# A minibinder for a gammaproteobacterial phosphotyrosine protein phosphatase

The target was a phosphotyrosine protein phosphatase from Gammaproteobacteria, possibly a single domain of it: MPAAANTSVMPFFAGINEEDESIFEGIEVEVLDASPPQIRLLRSPMFAKEFACGDTLTVIDEKTAQYELTRRSGNLSLRIFRQNGLEFLERFLTPALEKLDGNLDLKTQNGLVYTIHFSIGFQTIEEILSQAVNDYPDTTWYYGNVYDPADGSTPLNWWQDL

The starting binder had this sequence: MILRLRAADGERARSFARWLRRVLVDAFRRYPRRRGRPLSEIISDIDALAARIFDSFDNDPSISLFLLR

Computed backbone of the complex, before any changes:
Amino acid sequence: MPAAANTSVMPFFAGINEEDESIFEGIEVEVLDASPPQIRLLRSPMFAKEFACGDTLTVIDEKTAQYELTRRSGNLSLRIFRQNGLEFLERFLTPALEKLDGNLDLKTQNGLVYTIHFSIGFQTIEEILSQAVNDYPDTTWYYGNVYDPADGSTPLNWWQDL
Amino acid sequence: MILRLRAADGERARSFARWLRRVLVDAFRRYPRRRGRPLSEIISDIDALAARIFDSFDNDPSISLFLLR
């Protein structure tokens, strides 16, 4: 894969541990030639909240990893976890989602992250994920950027304005 | 420079395992009724999943989790 000359891995807030230390996820970004400085995510995060691949952010304070959302890509992020291995689950999900122009952004031992555009439709995406859960009931999945992180249940609805 | 958390850093490793558990619990709170199960029935599944994901950190170069300094 050819990497853009202005790519980097930047920290994104993922949460706070029991010692009150902030945990950050390193995420590949493209650094944009803009003023003020902007970045674009090259993959959807596994843990960091509110963003997906392709979103554009303004860098507010690099030292404290403070960013401001400038433009949404329209992509949804899907996070999938399974304790008993991902090989068969991924073999089902990747072709099904790629047929809808989705992408496997990250595969770890127990977690998968996909990116897929909202225009595909939530019902279509959720039918695929429902089949995966039927076949592998110990699977957990959720969207990374659909619900308000403060309550976890109120839709953000940003896709209604695109 | 990105610092990776490692199991050899014992208390930090236990703190990360508890944080990861909280991340997954918070995710299930977003969808507590989607599968028709109350959160209390799901929590042990979440704990087992969190433990396995944390145990994979040492051997998985695909993800970086760290403390900023």

All structures and outcomes here were computed, and none was checked by experiment.

## The binder's first helix and second strand

The first mutant swapped the binder's Glu11 to Arg, Phe16 to Met, Phe66 to Thr and Leu68 to Arg. It ranked far higher than the start, which had no reliable placement on the target. In the first helix, Arg11 formed a salt bridge with the target's Glu19, where the old glutamate would have offered a like charge, and Met16 rested on the target's Ile23. In the second strand, Thr66 and Arg68 made backbone hydrogen bonds with the target's Phe24 and Ser22, pairing strand with strand. Arg68 also lay against the target's Pro11 and Phe24 and bonded to its Lys63 backbone. Threonine favors strands, which may have helped, but no swap could be credited alone. This became the best design so far.

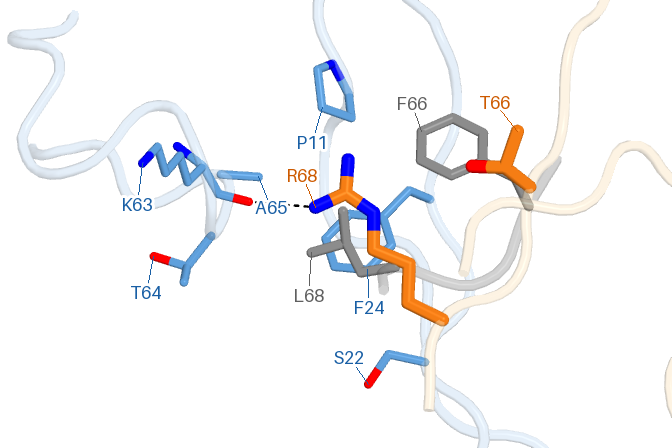
Leu68 to Arg and Phe66 to Thr, with the binders overlaid near the target's Pro11, Ser22, Phe24 and Lys63; old side chains are gray, new ones orange and target residues blue. The close-ups each come from a single predicted structure, whose polar contacts are dashed; the text counts only contacts that most of the models share.

The next mutant changed Val23 to Thr, Leu24 to Ala, Phe28 to Met and Tyr31 to Trp. The predicted loss was large, and the binder no longer had a dependable pose. Val23 had touched the target's Tyr142, Leu24 its Phe81, and Tyr31 its Tyr142, Tyr143 and Tyr147, while Phe28 had no consistent partner. Making one nonpolar contact more polar and shortening another may have weakened the hold on these aromatic rings. The swaps were dropped.

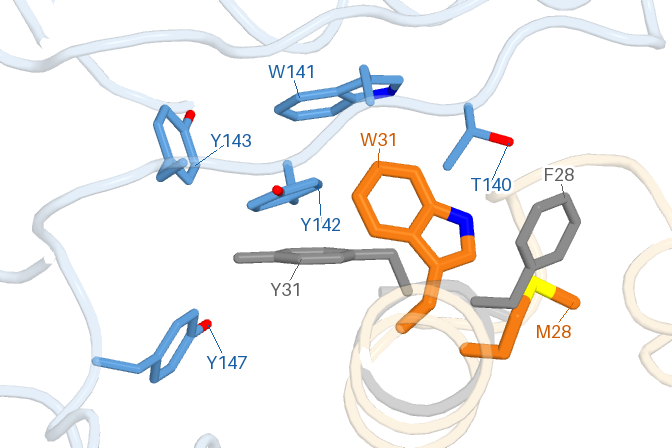
Tyr31 to Trp and Phe28 to Met, overlaid beside the target's Trp141, Tyr142, Tyr143 and Tyr147.

With Arg18 to Ala, Tyr31 to Met, Ile53 to Lys and Leu65 to Glu, the binder came out far behind in the prediction and could not be placed with confidence. Arg18 had formed a salt bridge with the target's Glu18, and Tyr31 had met the target's tyrosines. Ile53 had covered the target's Phe81, and Leu65 its Phe47 and Glu25. Charges are costly to bury against rings, and Glu65 would also have faced another acid, so these two swaps were plausible culprits.

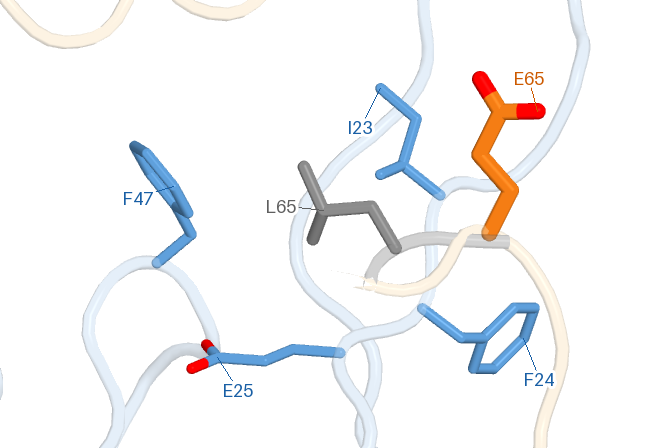
Leu65 to Glu, overlaid near the target's Ile23, Phe24, Glu25 and Phe47.

## The two helices and their flanks

A single swap in the second helix, Arg52 to Gln, left the ranking about level. Arginine had leaned on the target's Gln83. Glutamine kept that contact, added a hydrogen bond to the Gln83 backbone and reached the target's Asn110. The extra contacts brought no clear benefit, so the swap was not kept.

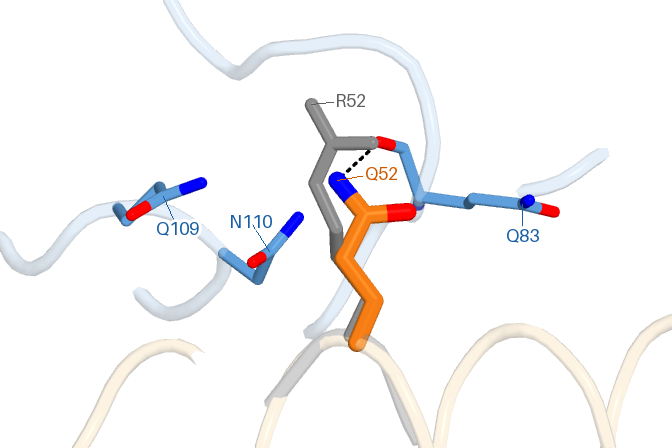
Arg52 to Gln beside the target's Gln83, Gln109 and Asn110.

When Leu20 went to Val, Leu24 to His, Arg52 to Ala and Leu65 to Gln, the modelled interface deteriorated sharply, leaving no trustworthy pose. Leu20 and Leu65 had lain against the target's Phe47, Leu24 against its Phe81, and Arg52 against its Gln83. Shorter or more polar replacements for the leucines probably covered the phenylalanines poorly, though the swaps could not be judged separately.

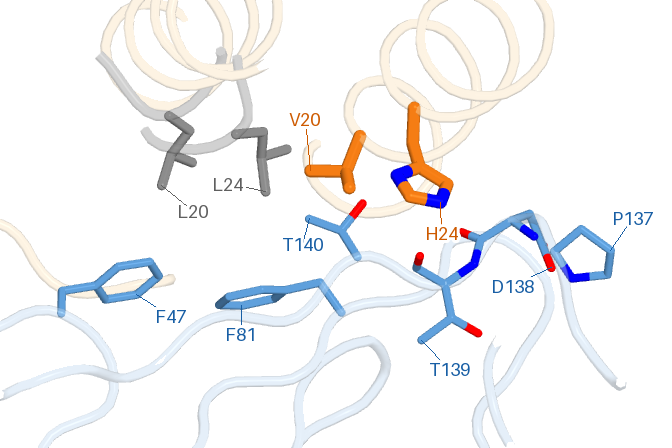
Leu24 to His and Leu20 to Val, overlaid near the target's Phe47, Phe81 and Thr140.

A mutant with Arg12 to Lys, Arg34 to Ile, Arg35 to Tyr and Ala48 to Gln ranked lower. Lys12 preserved the salt bridge to the target's Glu21, while Tyr35 and Gln48 firmed up faint contacts with its Val133 and Gln83. Position 34, in the loop after the first helix, left the target's Trp141 for its Ser130. Losing arginine's long reach there may have outweighed the closer packing elsewhere.

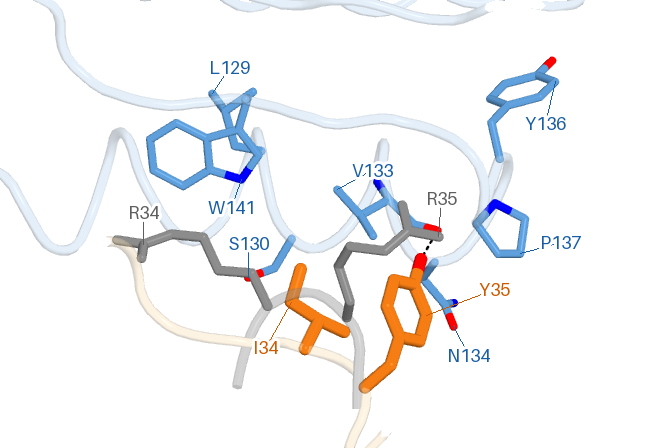
Arg34 to Ile and Arg35 to Tyr near the target's Ser130, Val133 and Trp141.

Swapping Met16 back to Phe, together with Ser56 to Leu and Ser62 to His, gave a large predicted loss and no settled placement. Met16 had rested on the target's Ile23, Ser56 had touched its Gln109, and Ser62 had grazed its Arg43 and residues 106 to 108. Larger residues may have crowded the serine sites, and a rigid ring may fit against Ile23 less easily than flexible methionine.

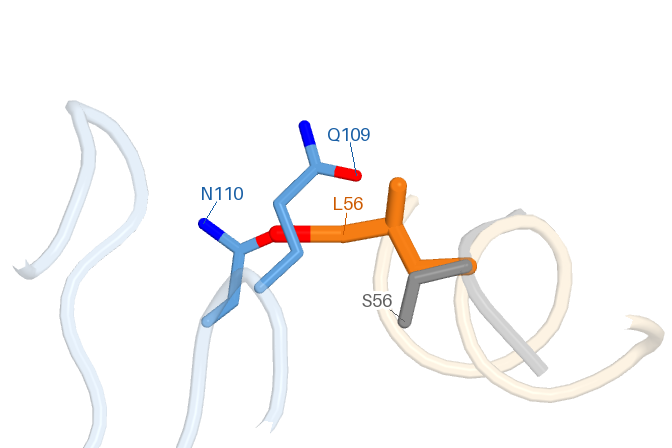
Ser56 to Leu beside the target's Gln109 and Asn110.

Trp19 to Phe was paired with Thr66 back to Phe. This mutant ranked far lower and also lacked a reliable pose. Trp19 had spanned the target's Ala14, Asn17, Ile23 and Phe47, an area that a smaller ring would struggle to cover. Thr66 had bonded to the target's Phe24 through its backbone, which phenylalanine could also do in principle, so any harm there was likely indirect. The best design so far remained the first mutant.

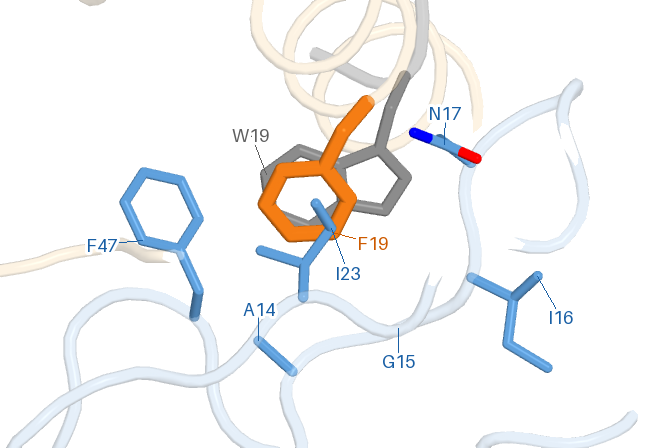
Trp19 to Phe among the target's Ala14, Asn17, Ile23 and Phe47.

## The binder's long loop and the rim of the interface

Phe28 to Ala and Arg35 to Gln together produced a predicted gain. Phe28 had made no steady target contact, and the alanine just brushed the target's Thr140. Where Arg35 had only grazed the target's Val133, Gln35 hydrogen-bonded to its Asn134 and sat against its Pro137. An amide suits such a polar edge, and removing an idle ring may have let the helix settle. Both swaps were carried forward.

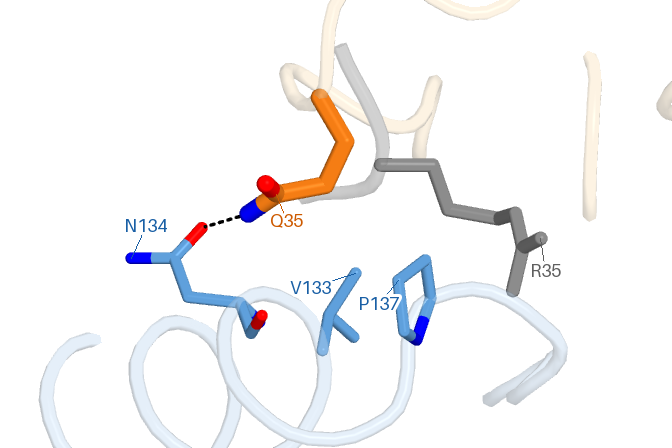
Arg35 to Gln, with the binders overlaid near the target's Val133, Asn134 and Pro137.

The following mutant combined Arg22 to Thr, Tyr31 to Val, Ala48 to Met and Arg68 to Lys, and it came out about even. Positions 22 and 48 lost faint contacts. Val31 kept the target's Trp141 but traded its Tyr142 and Tyr143 for Val133 and Thr140. Lys68 held the strand pairing without the bond to the target's Lys63. Elsewhere, the binder's Phe57 gained packing, including on the target's Phe81, as Leu49 lost it. These changes apparently balanced, and none was kept.

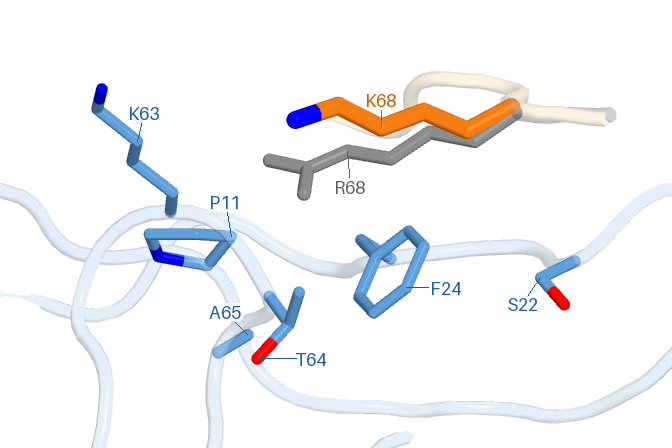
Arg68 to Lys near the target's Pro11, Ser22, Phe24 and Lys63.

With Arg52 to Ala alone, the modelled interface improved. Alanine still touched the target's Gln83, while farther away Leu24 gained contact with the target's Thr140 and Tyr31 bonded to its Tyr143 backbone. Since glutamine had made no difference here, alanine's small size or strong helix preference may have helped the binder seat itself. This swap had also been in a mutant that lost its pose, which pointed to the leucine swaps as the trouble there. Ala52 joined the best design so far.

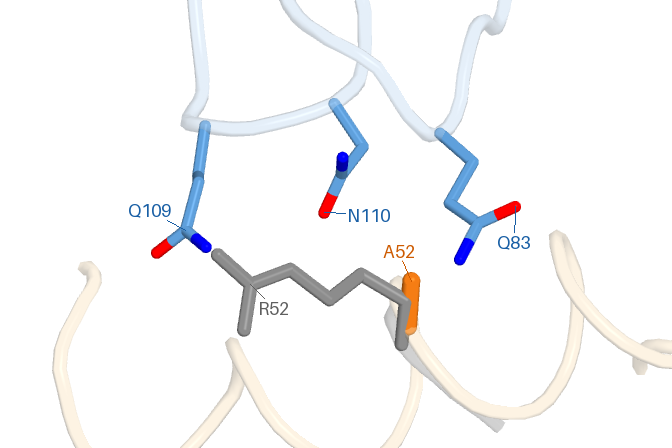
Arg52 to Ala beside the target's Gln83, Gln109 and Asn110.

Next came Arg12 to Ser, Ala13 to Gln and Phe57 to Leu, and the mutant came out ahead in the prediction. Ser12 replaced the salt bridge to the target's Glu21 with a hydrogen bond. Position 13 still had no steady partner, and Leu57 touched the target's Phe47 more lightly than phenylalanine had. The binder's Ser15 gained packing on the target's Glu19, but the contacts did not clearly explain the gain. All three swaps were retained.

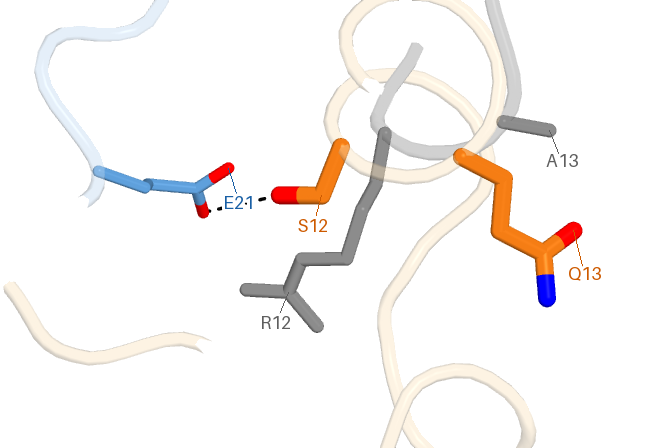
Arg12 to Ser and Ala13 to Gln near the target's Glu21.

Changing Arg30 to Met, Arg34 to Met, Ser64 to Asp and Arg68 to Ile brought a predicted loss. The three arginines had bonded to the target's backbone at Gly152, Thr139 and Lys63, respectively. Their replacements still packed against the target, but nonpolar side chains cannot donate hydrogen bonds. Asp64 kept the pairing with the target's Gly26, while Ser15 lost its bond to the target's Asn17. Because Lys68 had shed the Lys63 bond with no net cost, positions 30 and 34 seemed likelier causes.

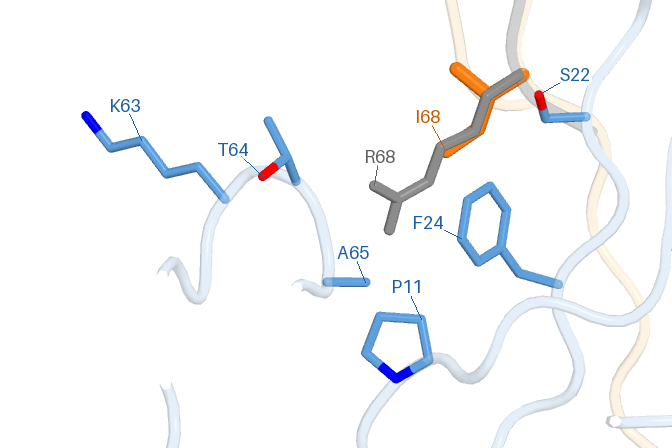
Arg68 to Ile near the target's Pro11, Ser22, Phe24 and Lys63.

## Around the target's Phe47, Phe81 and Trp141

Leu20 to Phe with Ser64 to Glu made little difference to the ranking. Phe20 kept the target's Phe47 and also reached its Phe81, and Glu64 retained the backbone bond with its Gly26. Other contacts came and went, with Ser56 gaining a bond to the target's Asn110 and Ser15 and Arg22 losing theirs to its Asn17 and Ile16. Position 20 seemed to have room for a ring, but the swaps were not adopted.

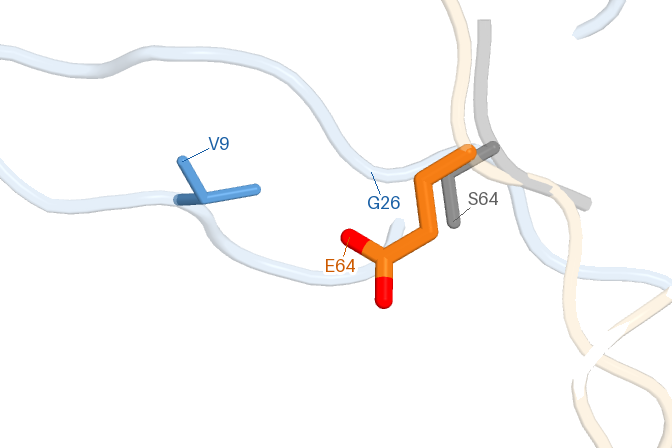
Ser64 to Glu near the target's Val9 and Gly26.

A mutant carrying Tyr31 to Gln, Ala48 to Gly and Ile53 to Leu also ranked about the same. Gln31 bonded to the backbone of the target's Trp141, a residue that tyrosine had packed against. Gly48 grazed the target's Gln83 as alanine had, and Leu53 touched its Phe47 as well as Phe81. Gains and losses elsewhere appeared to cancel. As with valine earlier, position 31 managed without a ring.

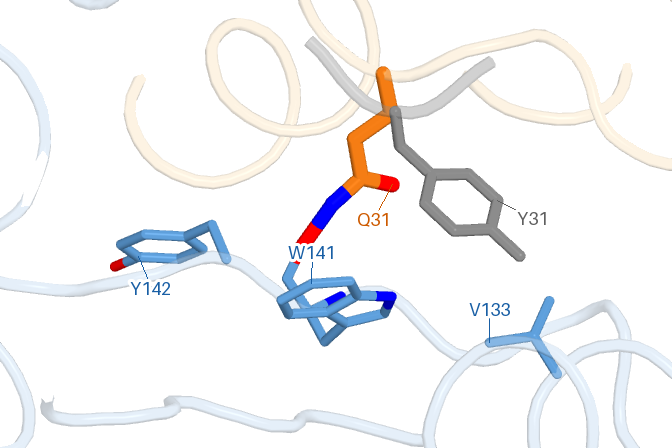
Tyr31 to Gln near the target's Val133, Trp141 and Tyr142.

After Leu49 to Ile and Ile63 to Arg, the modelled interface deteriorated. Ile49 preserved the contacts with the target's Phe81, Arg82 and Gln83. The binder's Ile63, however, had nestled among the target's Glu25, Met46, Phe47 and Thr108. Arginine gave these up, touched the target's Leu106 and brought its positive charge close to the target's Arg43. Lost packing and repulsion made this the likelier cause.

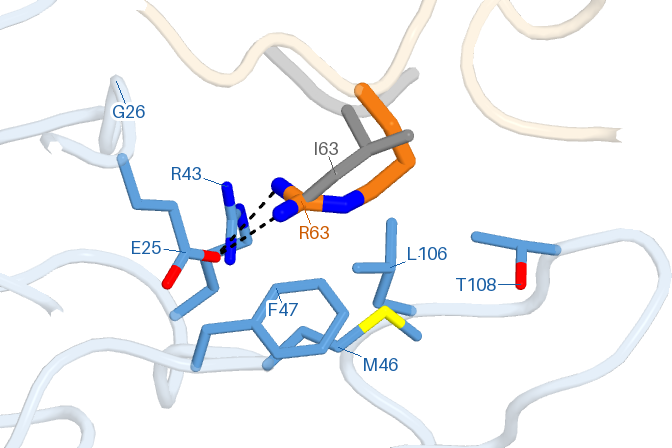
Ile63 to Arg among the target's Glu25, Arg43, Met46, Phe47, Leu106 and Thr108.

On its own, Ala48 to Gly gave neither a predicted gain nor a loss of any note. Both residues only skimmed the target's Gln83, against which the binder's Ala52 now packed. Position 48 appeared to contribute little, and alanine stayed.

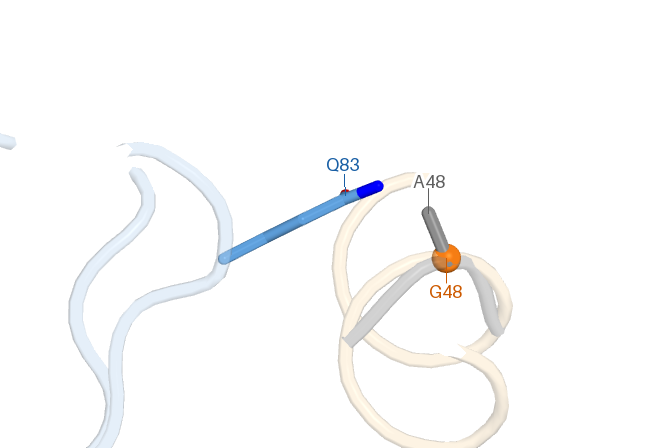
Ala48 to Gly beside the target's Gln83.

Ile53 to Leu, also taken alone, finished roughly level in the prediction. Leucine again added the target's Phe47 to the existing Phe81 contact. A few contacts appeared elsewhere, while the binder's Ile63 lost the target's Thr108. Either nonpolar isomer seemed to serve, and isoleucine was kept.

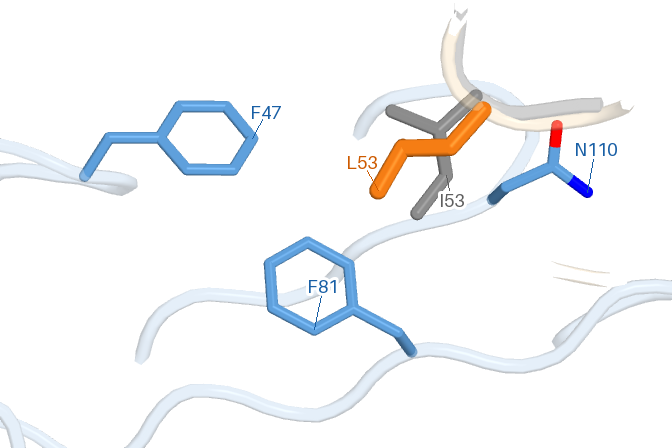
Ile53 to Leu near the target's Phe47, Phe81 and Asn110.

Combining Tyr31 to Gln, Ala48 to Gly and Ser64 to Glu left the ranking essentially unchanged. This time Gln31 only brushed the target's Trp141 and Tyr147, so its earlier hydrogen bond was not a dependable feature. Positions 48 and 64 kept their contacts, and the binder's Ile63 slipped off the target's Glu25. These swaps were set aside.

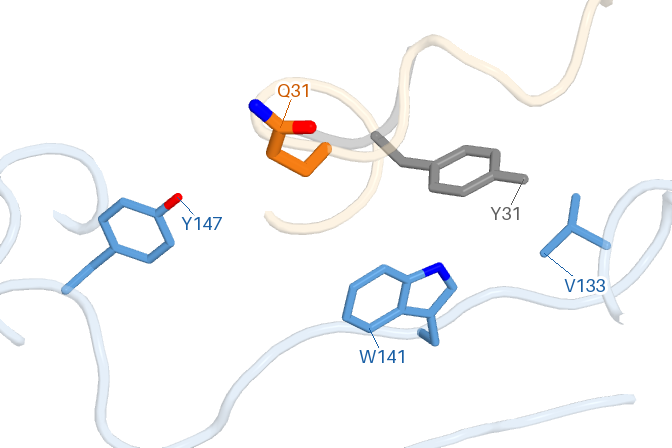
Tyr31 to Gln near the target's Val133, Trp141 and Tyr147.

## The whole interface

The best design overall carried Arg11, Ser12, Gln13, Met16, Ala28, Gln35, Ala52, Leu57, Thr66 and Arg68. It ranked far higher than the start and had a confidently predicted interface: MILRLRAADGRSQRSMARWLRRVLVDAARRYPRRQGRPLSEIISDIDALAAAIFDSLDNDPSISLTLRR

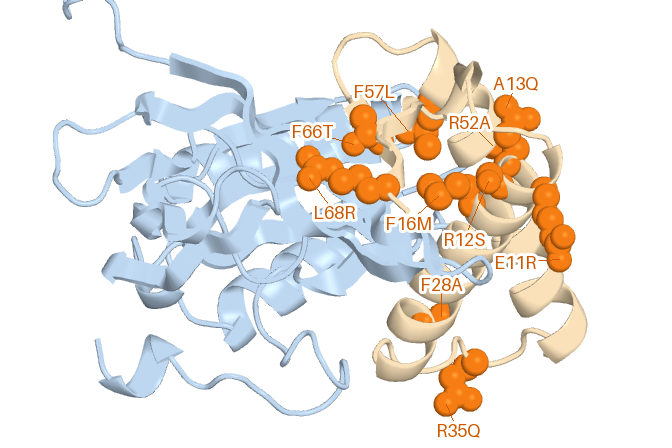
The final complex, with the target pale blue, the binder pale orange and side chains that differ from the start shown as orange spheres.

The predictions favored a nonpolar center over the target's Ile23, Phe47 and Phe81, supplied by the binder's Met16, Trp19, Leu20, Leu24, Leu49, Ile53, Ile63 and Leu65, with Val23 on the target's Tyr142. Phenylalanine at 20 and leucine at 53 were tolerated. Beside this center, binder residues 64, 66 and 68 paired with the target's Gly26, Phe24 and Ser22 through the backbone, and the favored designs had threonine at 66.

At the rim, the predictions favored polar partners: Arg11 and Arg69 for the target's Glu19 and Glu21, and Arg30 and Arg34 for its backbone. Alanine at 52 was the only gain traced to a single swap. Alanine at 28, glutamine at 35 and serine at 12 helped only as members of groups, while positions 31, 48 and 64 accepted some variety.

Judging mostly from combined swaps, the predictions argued against shrinking the central side chains or making them polar or charged, adding bulk at 56 and 62, replacing the loop-side arginines at 30 and 34 with nonpolar residues, and placing a positive charge at 63 near the target's Arg43.